The target is a 6-pyruvoyl tetrahydropterin synthase family protein from Clavibacter michiganensis.

Target sequence: MLNEQKYAISLVLTLTFHAAHVLEWHPGKCSRLHGHTYKIDVTVEGPLNANGVIADFDVLSPWLYQLLIEPLDHTLLNDLIPNPTAEHIGLHIMSEVEKHELPVTCIRLWETPETSVLVTRN

Starting nanobody, numbered sequentially along the chain: QVQLVESGGGLVQPGGSLRLSCVASGFIIPFYPTNWFRQAPGKEREFVAGVEAYDGSAYYADSVKGRFTVSRDDAKNTVYLQMNSLKPEDTGVYYCKRDKTRYVPDLWGQGTQVTVSS

Folding the sequences together gives this model.
Amino acid sequence: MLNEQKYAISLVLTLTFHAAHVLEWHPGKCSRLHGHTYKIDVTVEGPLNANGVIADFDVLSPWLYQLLIEPLDHTLLNDLIPNPTAEHIGLHIMSEVEKHELPVTCIRLWETPETSVLVTRN
Amino acid sequence: QVQLVESGGGLVQPGGSLRLSCVASGFIIPFYPTNWFRQAPGKEREFVAGVEAYDGSAYYADSVKGRFTVSRDDAKNTVYLQMNSLKPEDTGVYYCKRDKTRYVPDLWGQGTQVTVSS
């Protein structure tokens, strides 16, 4: 840590995965097996390096995909996450961030184009 | 368990070479800068060399430039310190360190002894 910075800066990477789930308690169609294309924004904080970037996307994106996304992609989420609401899926992903000690500050997960769950680290 | 473990130290004659390894467990090395420090008996730890997060740019203390090379193997989650043209003043315990961030504390390895003598 060389100097205090006037601004905070973050890199946001967007990843997608396809997965199915069942919400058995739900009174509507969500109680049936159904799938979504999930979109997730992963926010990475850090100082700029000598080249003026936090990280190279081509280096960072495959690591995040392998650690956070690949285990969920093309799965039935119920096998991995109890009661896999968007909120519980988001919390699960953040727990994996913490488990791997990744410098990720925030996860935003869209189940539909209009709605998202935001999970932030305190 | 989150840890760093150094290895590769030993006894070597002046002018010789050693390669140190720093293996990380429980976290992914490329996401953080990794620095090598050394400590001679009765002295404080001093910076030797390091590698930046992500792009892996190397940086060195003046006393080792041209003699030491730091590198990172992402597949093995390992940082190396190649030490050439070793001198008696290079003697000490060598530590690798992951610097703290907002969410993680400083992490030090246990160290590996390097002794340069006739």

All structures and effects on binding described here come from computation, and none has been measured experimentally.

The first mutant carries P30→I in the binder's CDR1, where proline packs against W63 on a target helix. This replacement is predicted to strengthen binding, and the mutant becomes the current lead. I30 still lies against target W63, and binder E52 gains a contact with target N49. The larger, branched side chain may cover the indole ring better, or removing proline may relax the loop.

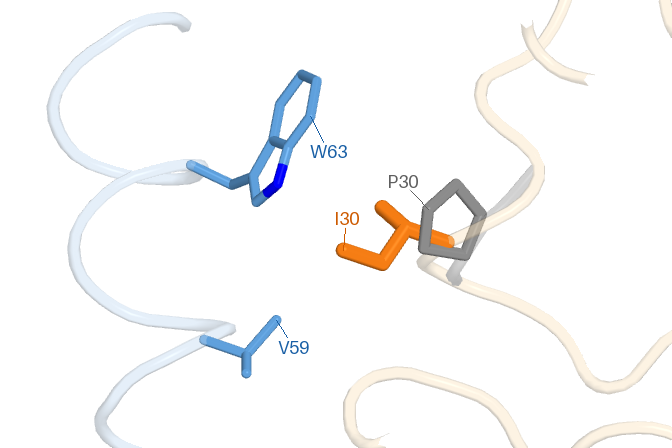
P30→I beside target V59 and W63, with the old side chain gray, the new one orange and target residues blue. The close-ups each come from a single predicted structure, whose polar contacts are dashed; the discussion ignores those that don't recur across predictions.

F31→Y adds a hydroxyl to the CDR1 ring that sits among target L60, W63, L64, L67, L102 and P103. Predicted binding weakens sharply, and no reliable complex is obtained. This nonpolar pocket probably offers the hydroxyl neither room nor a hydrogen-bonding partner.

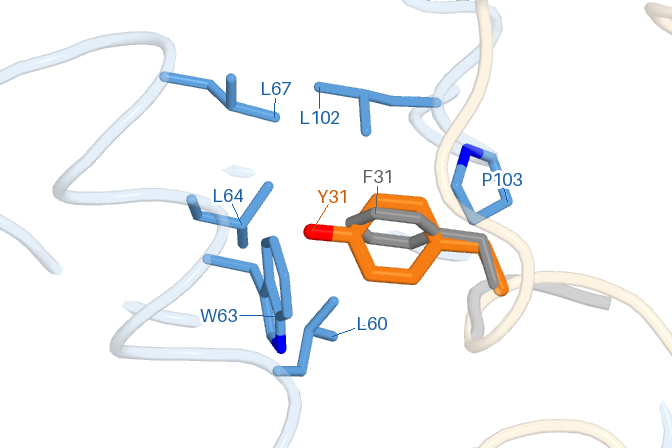
F31→Y with target L60, W63, L64, L67, L102 and P103.

The next mutant combines I28→P, T34→I, Y54→F and D99→E. In the current lead, I28 in CDR1 touches target W63 and L67, Y54 in CDR2 touches target A55, V59 and L60, and the other two make no consistent contact. The combination is predicted to weaken binding greatly. P28 retains only target W63, while F54 exchanges target V59 for I54. These modest differences do not explain so large a loss.

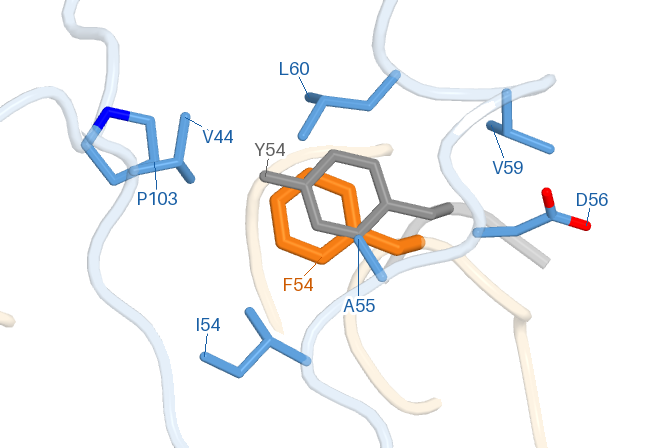
Y54→F with target I54, A55, V59, L60 and nearby residues.

G26→M, Y32→W, D55→P and R102→Y span all three CDRs. G26 grazes target E101, Y32 hydrogen-bonds to that residue's backbone, D55 lightly touches target N49, N51 and D56, and R102 forms a salt bridge with target E45. Much weaker binding is predicted, with no dependable placement of the nanobody. Losing the salt bridge or constraining CDR2 with proline could contribute, but the effects cannot be separated.

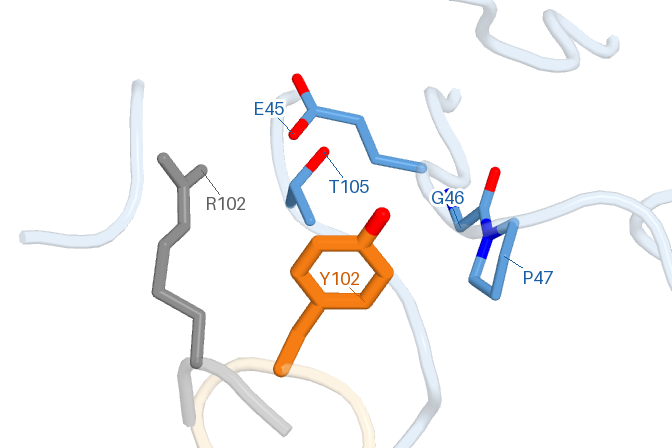
R102→Y with target E45, G46, P47 and T105.

F31→G removes the ring from the target's hydrophobic pocket, while D55→I alters a marginal contact with the loop around target N49. The pair is predicted to weaken binding severely, and the model finds no credible binding position. An emptied pocket is the likeliest cause, although I55 may add to it.

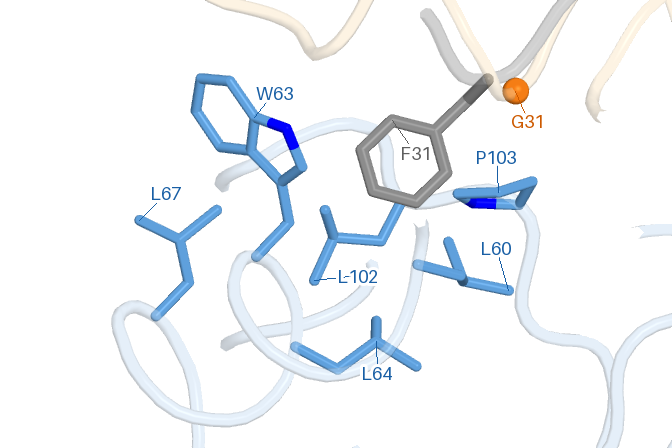
F31→G with target L60, W63, L64, L67, L102 and P103.

I28→P and Y54→F, at the positions touching target W63 and L60 respectively, now accompany Y32→N and Y103→F. Y32 provides the hydrogen bond to target E101, and Y103 in CDR3 rests on target strand residues T105 and R121. This mutant is predicted to weaken binding. N32 only brushes target E101 and F54 loses target V59. These losses may outweigh the new contacts of P28, F103 and D55 with target L102, N122 and N49, respectively.

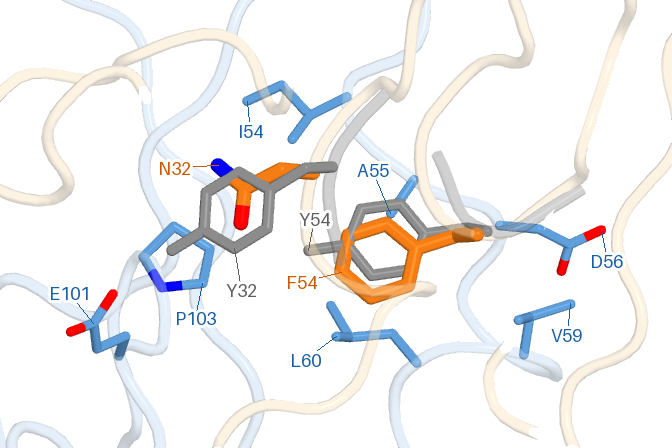
Y54→F and Y32→N with target A55, V59, L60, E101 and P103.

F31→V and Y54→A shrink the two rings that contact target L60, while R98→K and R102→S alter the arginines paired with target E101 and E45. The prediction is a drastic weakening of binding, without a trustworthy complex. Reducing hydrophobic packing and charge pairing together probably leaves too little to hold the nanobody.

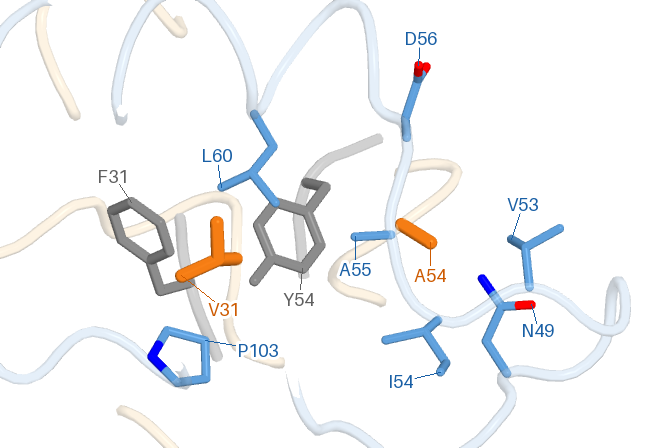
Y54→A and F31→V with target I54, A55, L60 and P103.

Another mutant joins I28→P and Y32→W, beside target W63 and E101, to E52→H and Y54→E, which replace the CDR2 residues touching target N49 and the A55, V59 and L60 patch. Binding is predicted to weaken substantially, and the docking is too uncertain to interpret. A carboxylate at binder position 54 would suit that nonpolar patch poorly, though it is not tested alone.

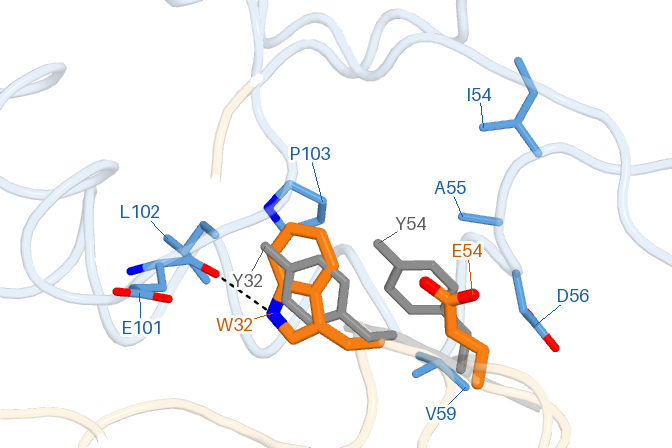
Y54→E and Y32→W with target A55, V59, E101 and P103.

In the mutant F27→R, I30→L, Y32→N and S57→G, the outgoing I30 packs on target W63 and Y32 bonds to target E101, while F27 and S57 skim target E101 and N51. A large weakening of binding is predicted, and no convincing arrangement emerges. Three nearby changes may distort CDR1, but no contacts are available to confirm this.

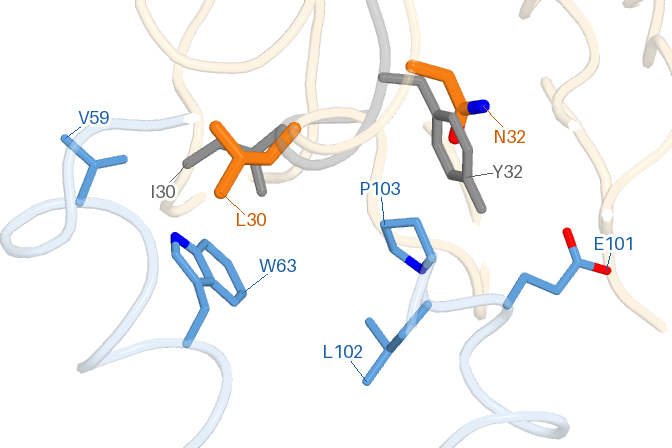
I30→L and Y32→N with target V59, W63, E101 and P103.

I28→P and I30→P replace both isoleucines that touch target W63, restoring the starting residue at position 30. Together they are predicted to weaken binding. Both prolines still meet the tryptophan, as does framework N77 now, and P28 exchanges target L67 for L102. However, binder F31, E52 and Y54 lose target L67, N49 and V59, respectively. The result fits the earlier preference for isoleucine at position 30.

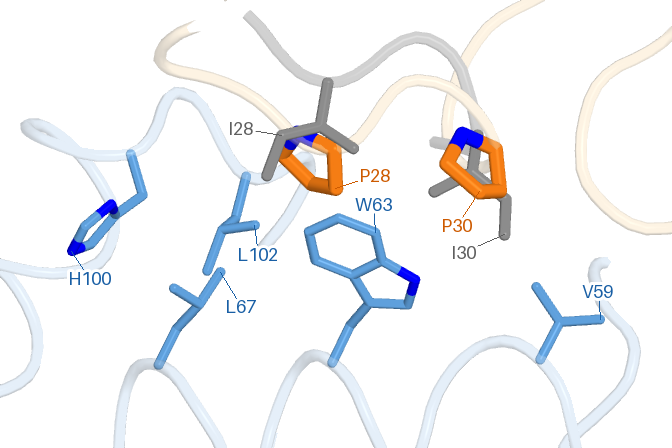
I28→P and I30→P with target V59, W63, L67, H100 and L102.

G26→F and R98→G change two binder residues near target E101, the first in faint contact and the second in a salt bridge. Predicted binding is essentially unchanged, so the current lead is retained. F26 remains peripheral, G98 makes no lasting contact, and binder T101 now touches target E45. The salt bridge appears dispensable here, unless the other changes compensate for it.

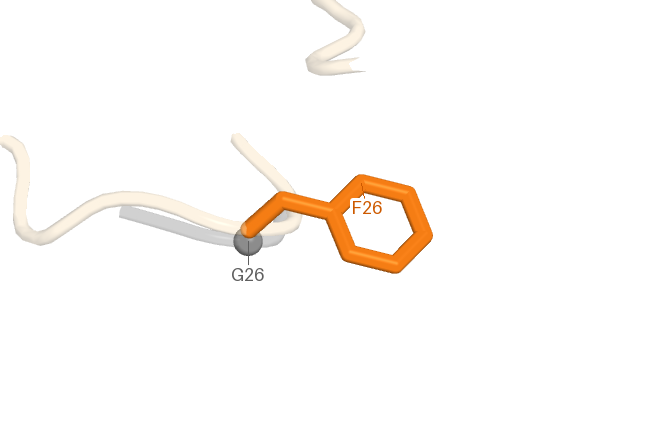
G26→F, with no target residue near enough to be drawn.

Y32→K puts a positive charge in place of the ring that hydrogen-bonds to the backbone of target E101. It is predicted to weaken binding markedly. K32 makes that same bond and adds packing and a salt bridge with the glutamate, but the nanobody sits differently. The local charge pair may come at the expense of the overall fit.

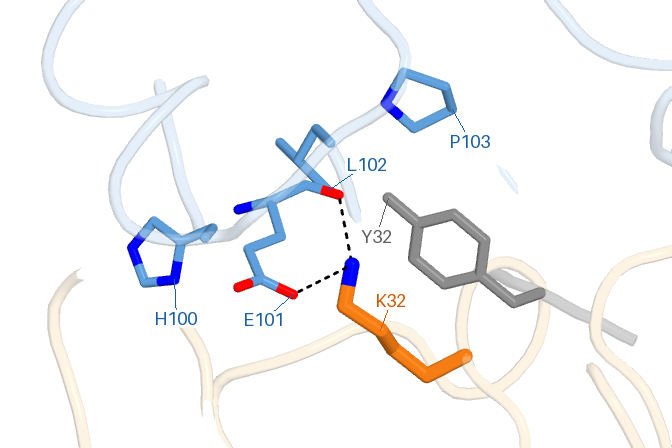
Y32→K with target H100, E101, L102 and P103.

Y32→F removes the hydroxyl facing target E101, and D55→N neutralizes a residue loosely touching target N49, N51 and D56. Little change in binding is predicted, and the current lead stays. F32 loses the hydrogen bond, N55 remains marginal, and binder E52 bonds to the backbone of target A50. The ring at position 32 may therefore matter more than its hydroxyl.

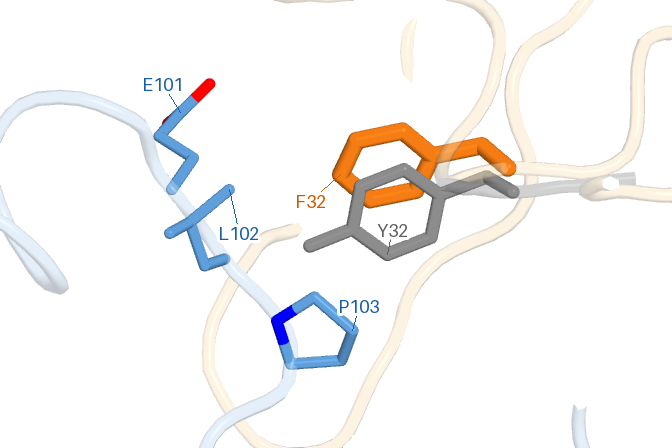
Y32→F with target E101, L102 and P103.

F31→V is next made alone, at the position that contacts six hydrophobic target residues around W63. The model predicts that it weakens binding. V31 reaches only target P103, and binder E52 and Y54 lose target N49 and L60. Valine is nonpolar but seems too short to fill the pocket.

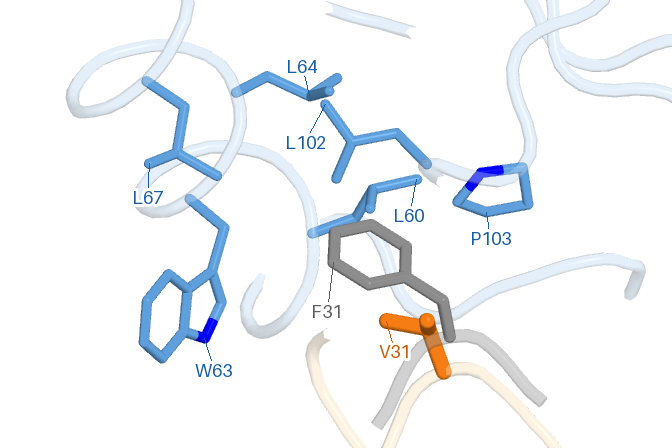
F31→V with target L60, W63, L64, L67, L102 and P103.

Y54→F, D55→K, S57→F and Y103→K alter the ring on target A55, V59 and L60, two light contacts near target N51, and the ring on target T105 and R121. Binding is predicted to weaken. F54 keeps its partners, K55 disengages and F57 packs on target N51. K103 keeps its packing and adds hydrogen bonds to target E45 and R121, while binder E52 bonds to target A50. The contacts do not account for the decline, although a lysine beside target R121 could be electrostatically unfavorable.

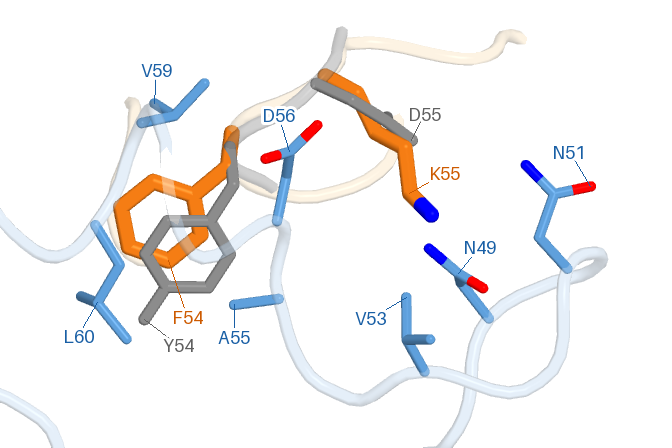
Y54→F and D55→K with target N49, N51, A55, V59 and L60.

Y32→W and V104→I enlarge two residues that contact target E101, one from CDR1 by a hydrogen bond and one from CDR3 by packing. The pair is predicted to strengthen binding, and this mutant becomes the current lead. W32 gives up the bond and lies against target P103, I104 stays on target E101, and binder F27 now packs there too. Fuller nonpolar coverage of this loop is a plausible reason, though neither replacement can be credited alone.

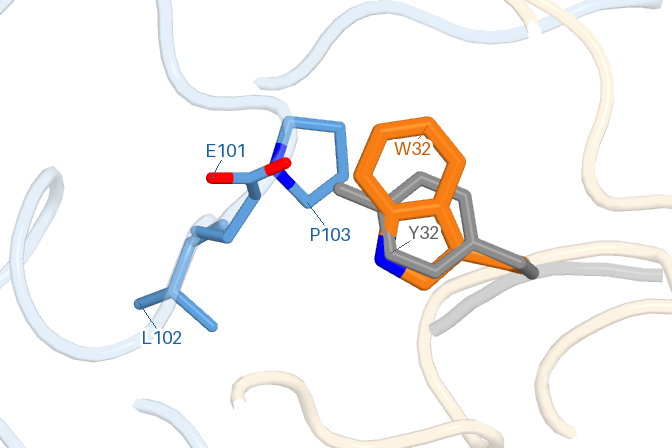
Y32→W with target E101, L102 and P103.

This lead then receives G26→K, I30→W, T101→D and I104→V. G26 skirts target residues 99 to 101, I30 rests on target W63, T101 on target E45 and I104 on target E101. Predicted binding weakens steeply. The nanobody shifts, W30 lies on target A55 and V59, and D101 leaves target E45. Although W32 and D55 gain contacts, binder F31 loses target W63 and L64, and F27 loses target E101. The bulky W30 may pull F31 partly out of its pocket, and D101 may be repelled by the target glutamate.

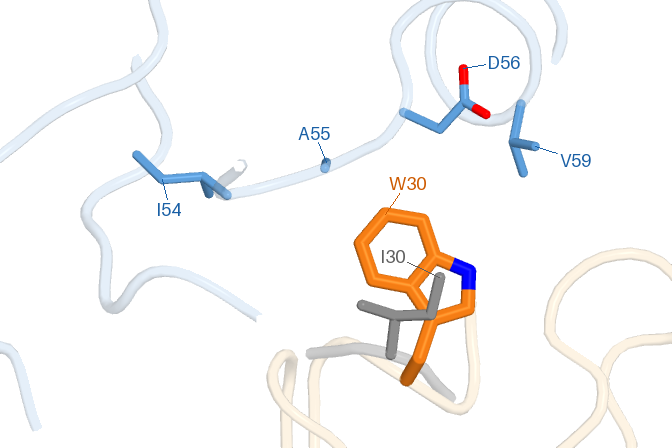
I30→W with target I54, A55, D56 and V59, the old binder overlaid on the new pose.

G26→N, I28→V, I30→M and Y54→S change the peripheral glycine near target K99, both isoleucines on target W63 and the ring on target A55, V59 and L60. These replacements are predicted to weaken binding considerably. V28 loses target L67, M30 adds target V59, and binder F27 loses its packing on target E101. S54 leaves target A55 and bonds to the backbone of target D56, which probably cannot make up for the lost aromatic surface.

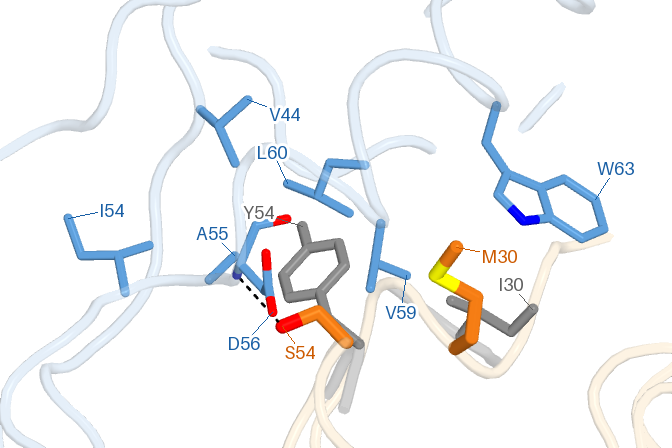
Y54→S and I30→M with target A55, D56, V59, L60 and W63.

The mutant I28→P, W32→H, P33→A and E52→R replaces residues that touch, respectively, target W63 and L67, target P103, target P47 (only faintly) and target N49. Binding is predicted to strengthen, making this the current lead. P28 packs on target W63, H100 and L102, H32 hydrogen-bonds to the backbone of target E101, and A33 and R52 make no stable contact. Binder Y54 and D55 gain hydrogen bonds to target E45 and N49, and I104 reaches target L102, while F27, F31 and Y54 lose packing on target E101, L67 and V59, respectively. The loops may settle into a better joint fit. Since P28 also occurs in several weaker mutants, any benefit from it probably depends on its neighbors.

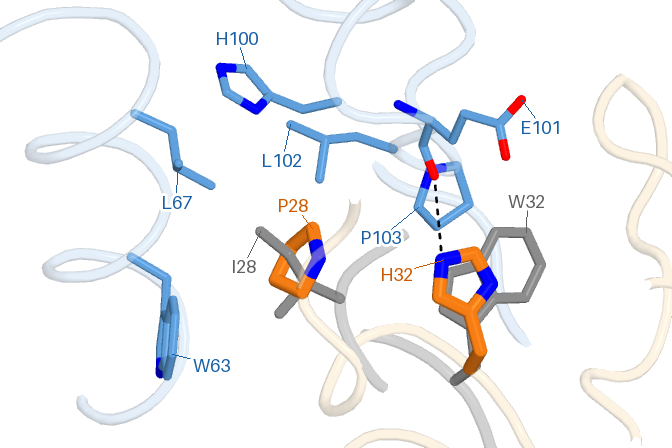
I28→P and W32→H with target W63, L67, H100, E101, L102 and P103.

This last mutant is the best design overall, differing from the start by I28→P, P30→I, Y32→H, P33→A, E52→R and V104→I. It is predicted to bind far more strongly than the starting nanobody, with moderate confidence in the modelled interface.

Final sequence: QVQLVESGGGLVQPGGSLRLSCVASGFPIIFHATNWFRQAPGKEREFVAGVRAYDGSAYYADSVKGRFTVSRDDAKNTVYLQMNSLKPEDTGVYYCKRDKTRYIPDLWGQGTQVTVSS

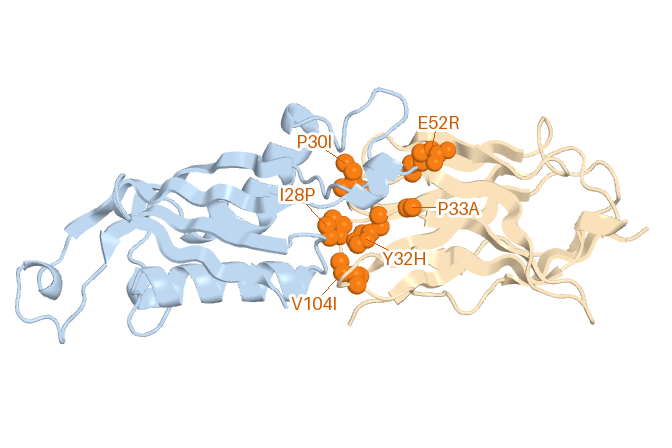
The final complex, with the target pale blue, the binder pale orange and side chains that differ from the start as orange spheres.

The predictions favor a binder anchored by phenylalanine at position 31, in the pocket formed by target L60, W63, L64, L102 and P103. Around it, they favor compact nonpolar residues on target W63, with isoleucine at position 30, and a ring at position 32 beside target E101 and P103, whose hydrogen bond appears optional. The best designs also keep Y54 on target A55 and L60, R102 paired with target E45, Y103 on target T105 and R121, and I104 on target E101, although these positions are only tested in combinations. The R98 salt bridge seems less important. The clearest things to avoid are a hydroxyl or a smaller side chain at position 31 and lysine at position 32. Tryptophan at position 30 and small or charged residues at position 54 appear only in much poorer combinations, and added polar contacts do not seem to compensate for disturbed hydrophobic packing.